Redesigning a minibinder against Cystatin-B

The target is Cystatin-B: MVDRLGGYSDIKPATDETQNICDAVKSNVEENTNKTYLEFKAVEYRVQIVAGVNYLIKVHVGGSDFLHMYVFQGPLLEGKADTKLKRVERHKNEDPLEPIRPYS

The starting binder is: ESEEERKKRILKDLEILKEMIKNSEDIDVKIARGLNFLYGLHQILPPEMSFDEIMEKLKEIDKEVYNVIKEDVKRFKNMKEFLEWWYSQ

All structures and binding effects described here are computed, and however plausible, none has been measured.

Round 1 tries D13E + D26Q on the starting binder, the initial working design. Binder D13 rests against target L77, while loop residue D26 forms a salt bridge with target K12 and a hydrogen bond with Y45. Predicted binding is much weaker. E13 adds contacts with target L76 and the E78 backbone, but neutral Q26 keeps only the Y45 bond. Losing the charge pair is a likely cost, and both swaps are discarded.

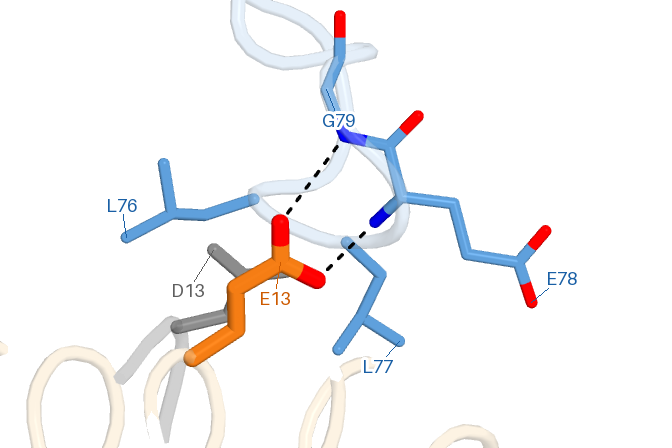
D13E beside target L76, L77, E78 and G79, with the old side chain gray, the new one orange and target residues blue. Each close-up shows one of several predicted models, with close polar atoms joined by dashes; the text goes by what most predictions agree on, which may be fewer bonds.

Round 2 makes V29Q + Y39K in the binder's second helix, where V29 lies against target V53 and Y55, and Y39 against L77. Predicted affinity decreases. Q29 hydrogen-bonds to Y55 but leaves V53, and K39 finds no stable partner. These greasy patches may be poorly served by polar replacements.

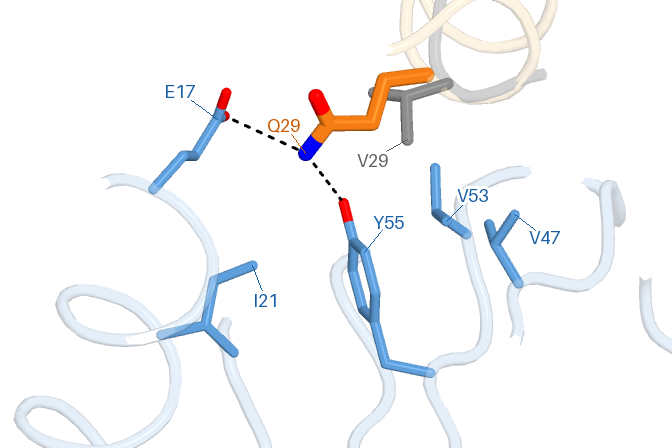
V29Q with target E17, I21, V47, V53 and Y55.

Round 3 tests D13L + Y87I. Binder D13 touches target L77, and Y87, in the fifth helix, touches A51. Predicted binding is about the same. L13 spreads across target L76, L77 and G79, whereas I87 only grazes the target. A gain and a loss may cancel, and the working design stands.

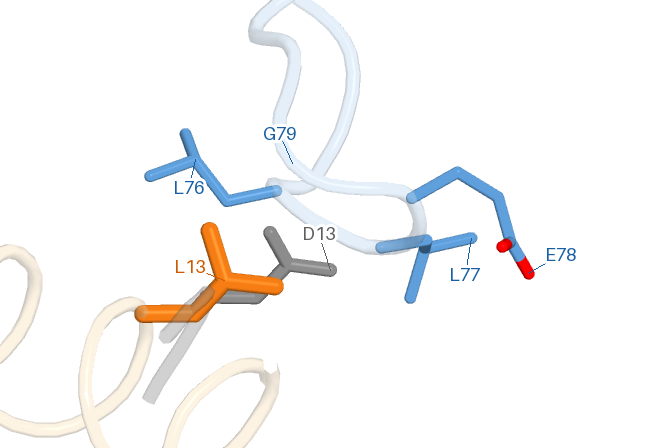
D13L with target L76, L77, E78 and G79.

Round 4 combines R9K + D26T. R9, in the binder's first helix, brushes target E78, and D26 links K12 and Y45. By the model, this variant is far less likely to bind. K9 has no lasting contact. T26 retains the Y45 hydrogen bond but cannot form a salt bridge, and binder D28 loses its own bridge to K12. Leaving that target lysine unpaired is probably expensive.

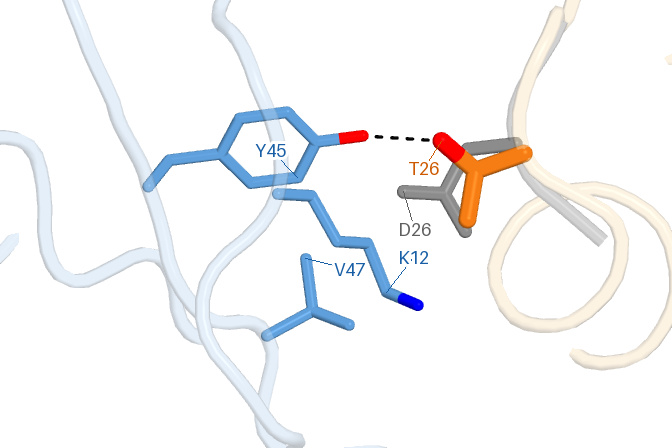
D26T with target K12, Y45 and V47.

Round 5 introduces N36L + Q89N. N36, in the binder's second helix, touches target P75, and the terminal Q89 has no steady partner. Predicted affinity increases, making this the working design. L36 covers target G52 as well as P75, and N89 meets V50. The binder also shifts, bringing its R75 and F76 against target L5. Better nonpolar packing may explain the gain, though neither swap can be credited alone.

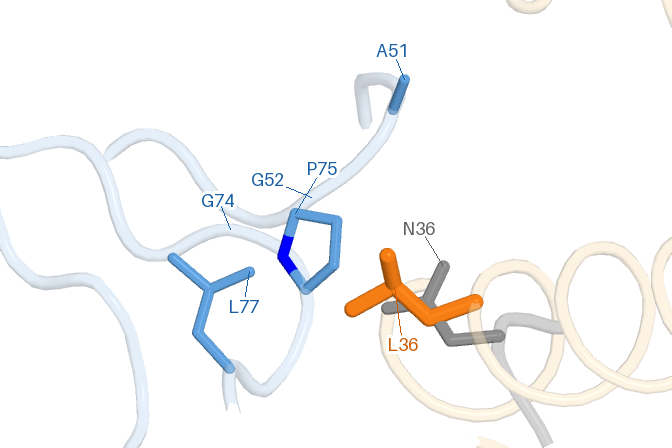
N36L with target A51, G52, G74, P75 and L77.

Round 6 brings R33Y + D72V. Binder R33 pairs with target E17 and hydrogen-bonds to Q73, while D72, in the fourth helix, only skims R4 and L5. The result is superior by the score, and both swaps are kept. Y33 preserves the Q73 bond and lays its ring against target V53, and V72 settles against R4 and L5. The salt bridge is gone, but binder S24 and E25 now hydrogen-bond to E17. Both new side chains plausibly suit their partly hydrophobic surroundings.

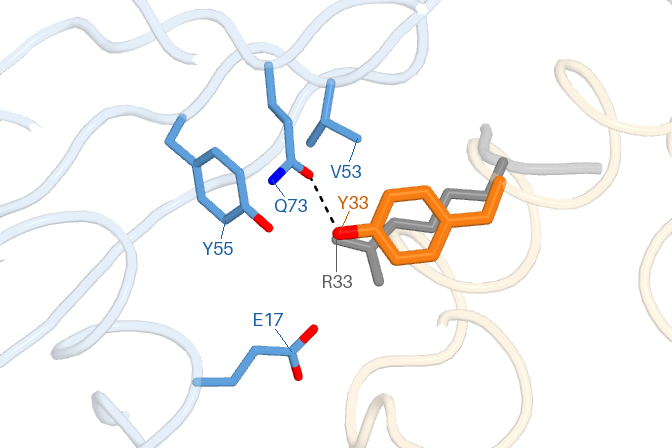
R33Y with target E17, V53, Y55 and Q73.

Round 7 tries F76Y + W85I. Binder loop residue F76 sits on target L5, and W85, in the fifth helix, spans L5, I49 and V50. Predicted affinity decreases sharply. Y76 makes only a glancing contact with I49, and I85 has no stable contact. Isoleucine is probably too small to replace tryptophan here, although the hydroxyl added at position 76 may also hurt.

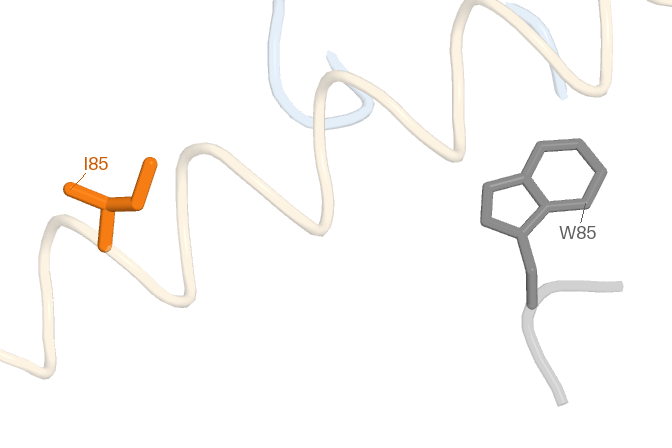
W85I, with the old binder laid onto the new pose and no target residue near enough to be drawn.

Round 8 pairs R75T + W85H. Binder R75, in the fourth helix, forms a salt bridge with target D3 and leans on L5, while W85 covers L5, I49 and V50. This variant is far inferior by the score. T75 loses the bridge and hardly reaches L5, and H85 holds only L5. Even an aromatic substitute seems to lack tryptophan's breadth, though the lost charge may share the blame.

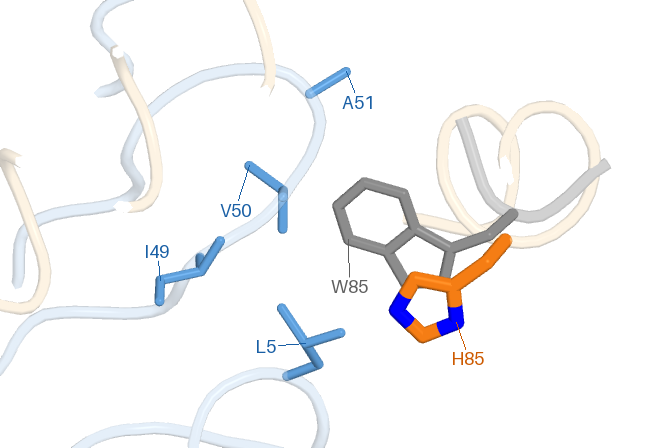
W85H with target L5, I49, V50 and A51.

Round 9 applies L36Q + N89Q. Binder L36 contacts target G52 and P75, and N89 contacts V50. Predicted binding is stronger, and this becomes the working design. Q36 stays against P75 and hydrogen-bonds to the L76 backbone, while the restored Q89 reaches both V50 and A51. Binder R9 also gains a salt bridge with target E78. Glutamine may suit position 36 because it can both pack and satisfy an exposed backbone group.

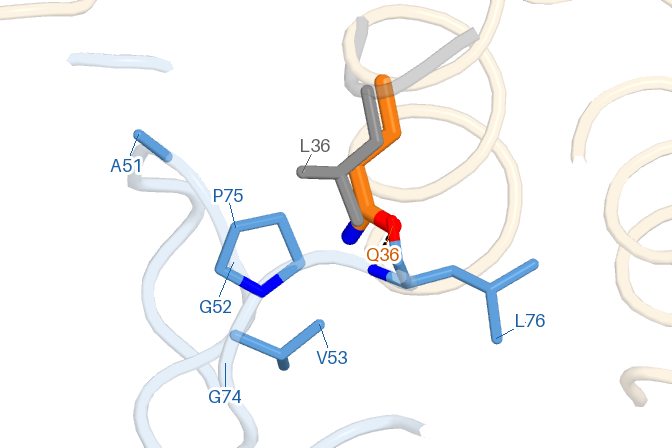
L36Q with target A51, G52, V53, G74, P75 and L76.

Round 10 tests R9H + S24R. Binder R9 pairs with target E78, and loop residue S24 hydrogen-bonds to E17. The model finds binding much less likely. R24 forms a salt bridge with E17, but H9 falls out of contact, and binder D13 loses its hold on target L76, L77 and the E78 backbone. The new bridge apparently cannot offset a loosened first helix.

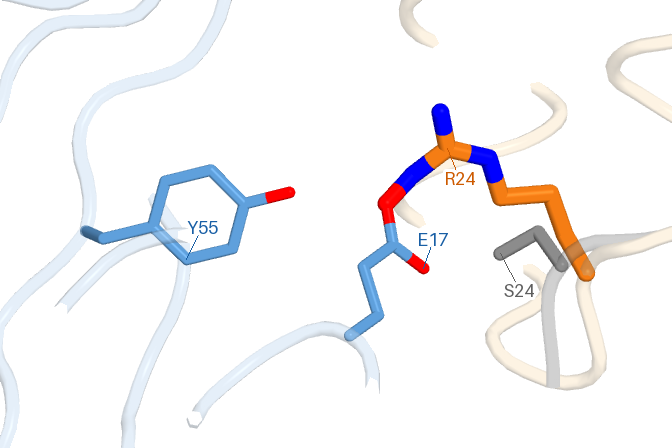
S24R with target E17 and Y55.

Round 11 makes D26E + V72I. Binder D26 engages target K12 and Y45, and V72 rests on L5. There is a large decrease in predicted affinity. E26 keeps the K12 salt bridge but misses Y45, and I72 merely brushes target V2. Binder R9 also lets go of E78. Each swap preserves the chemistry while adding a carbon, which suggests that length matters at one or both sites.

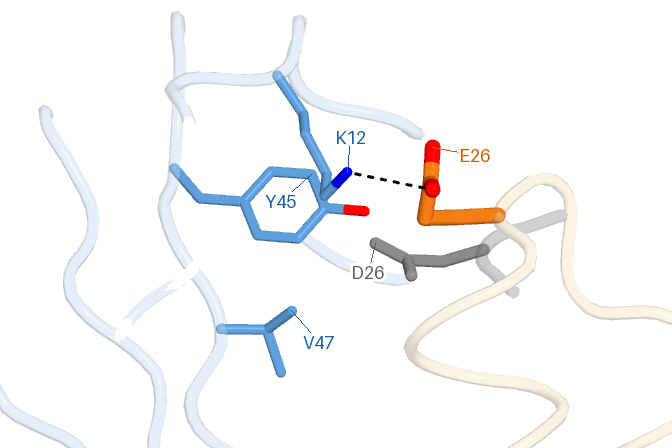
D26E with target K12, Y45 and V47.

Round 12 introduces M79F + W86F in the binder's fifth helix. M79 has no consistent target contact, while W86 touches target A51 and P75. Predicted binding is weaker. F79 remains out of contact, and F86 keeps A51 but loses P75. The smaller ring probably cannot span both target loops, and an effect of F79 within the binder is also possible.

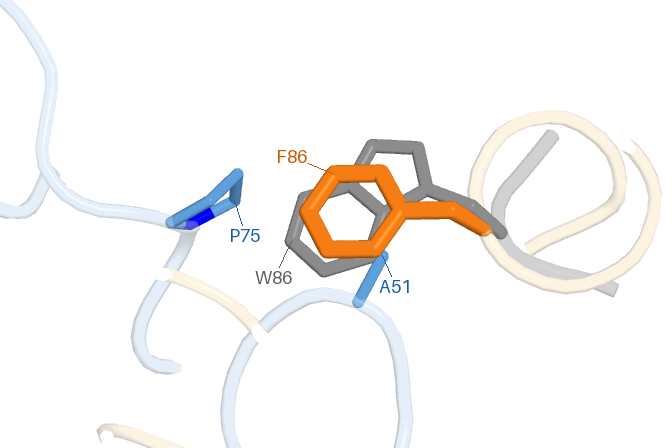
W86F with target A51 and P75.

Round 13 tries R75K + Q89M. Binder R75 contacts target D3 and L5, and Q89 lies against V50 and A51. By the score, the two designs are roughly level, so neither swap is kept. K75 reproduces both the salt bridge and the packing, while M89 retains only V50. Either long, positive side chain seems to serve at position 75.

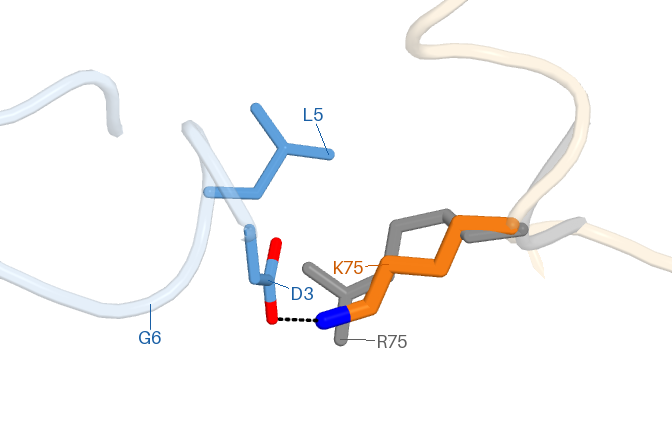
R75K with target D3, L5 and G6.

Round 14 combines L17M + D26E. L17, in the binder's first helix, touches target L76, and D26 joins K12 and Y45. Predicted binding is far weaker. M17 extends to target L77, but E26 again keeps the salt bridge while losing Y45, and the bridge from binder R9 to target E78 breaks. A similar loss with a different companion swap points toward D26E as the cause.

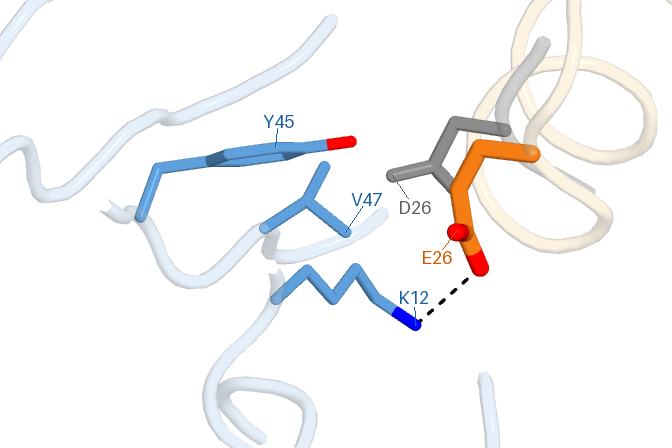
D26E beside target K12, Y45 and V47.

Round 15 makes I31V + L35F in the binder's second helix. I31 sits against target I49, and L35 lightly touches L5 and I49. Predicted affinity is essentially unchanged, and the working design stays. V31 still meets I49, and F35 packs more fully against L5 and I49. This patch appears to tolerate some redistribution of hydrophobic bulk.

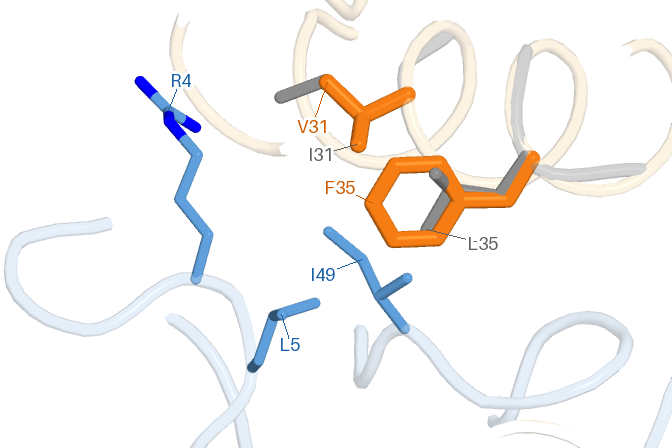
L35F and I31V with target R4, L5 and I49.

Round 16 tests D13I + R75L. Binder D13 now lies along target L76, L77 and E78, hydrogen-bonding to the backbone of E78 and G79, while R75 contacts D3 and L5. The variant is less likely to bind, by the model. I13 touches only the leucines, L75 packs against target L5 and I49 without the D3 bridge, and binder R9 leaves E78. Nonpolar contact probably fails to repay the lost polar interactions.

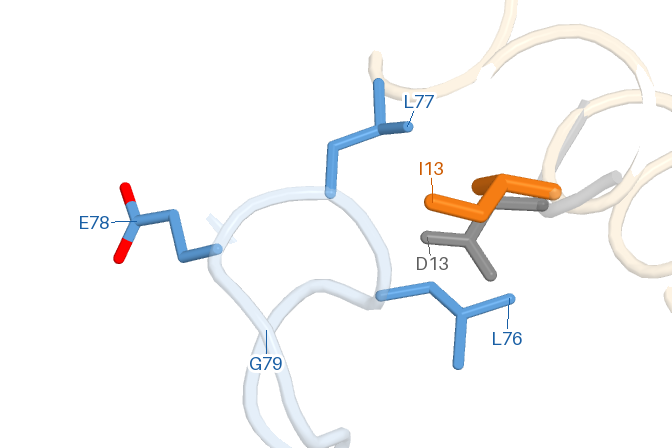
D13I with target L76, L77, E78 and G79.

The best design is the one from round 9, which differs from the start by R33Y + N36Q + D72V. Its modelled interface is confident, and its predicted binding is much stronger than the starting binder's.

Its sequence is: ESEEERKKRILKDLEILKEMIKNSEDIDVKIAYGLQFLYGLHQILPPEMSFDEIMEKLKEIDKEVYNVIKEVVKRFKNMKEFLEWWYSQ

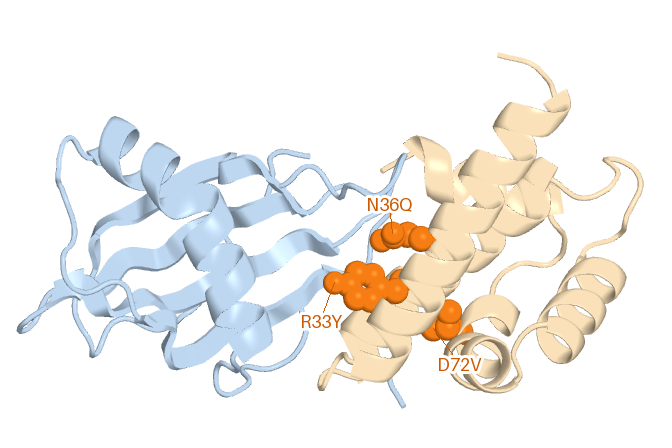
The whole final complex, with the target pale blue, the binder pale orange and side chains that differ from the start as orange spheres.

The predictions favor a binder that covers this target's hydrophobic patches and anchors their edges with well-fitted polar groups, though the paired swaps leave individual contributions uncertain. Target L5, I49, V50, A51 and P75 call for large aromatics, supplied by binder F76, W85 and W86, with smaller nonpolar residues at 31, 32 and 72. Binder V29 covers target Y55, and Y33 offers a ring to V53 and a hydrogen bond to Q73. Target L76 takes hydrophobic contacts from binder I16, L17 and M20, while the backbone of its loop suits hydrogen bonds from Q36 and D13.

Among the charges, the clearest predicted preference is aspartate at binder position 26, the only residue tried that both pairs with target K12 and hydrogen-bonds to Y45. Binder D28 meets target R4 and K12, R9 meets E78, and arginine or lysine at 75 meets D3. The predictions argue against shrinking the tryptophans, neutralizing or lengthening D26, and giving up these charge pairs merely to add contacts.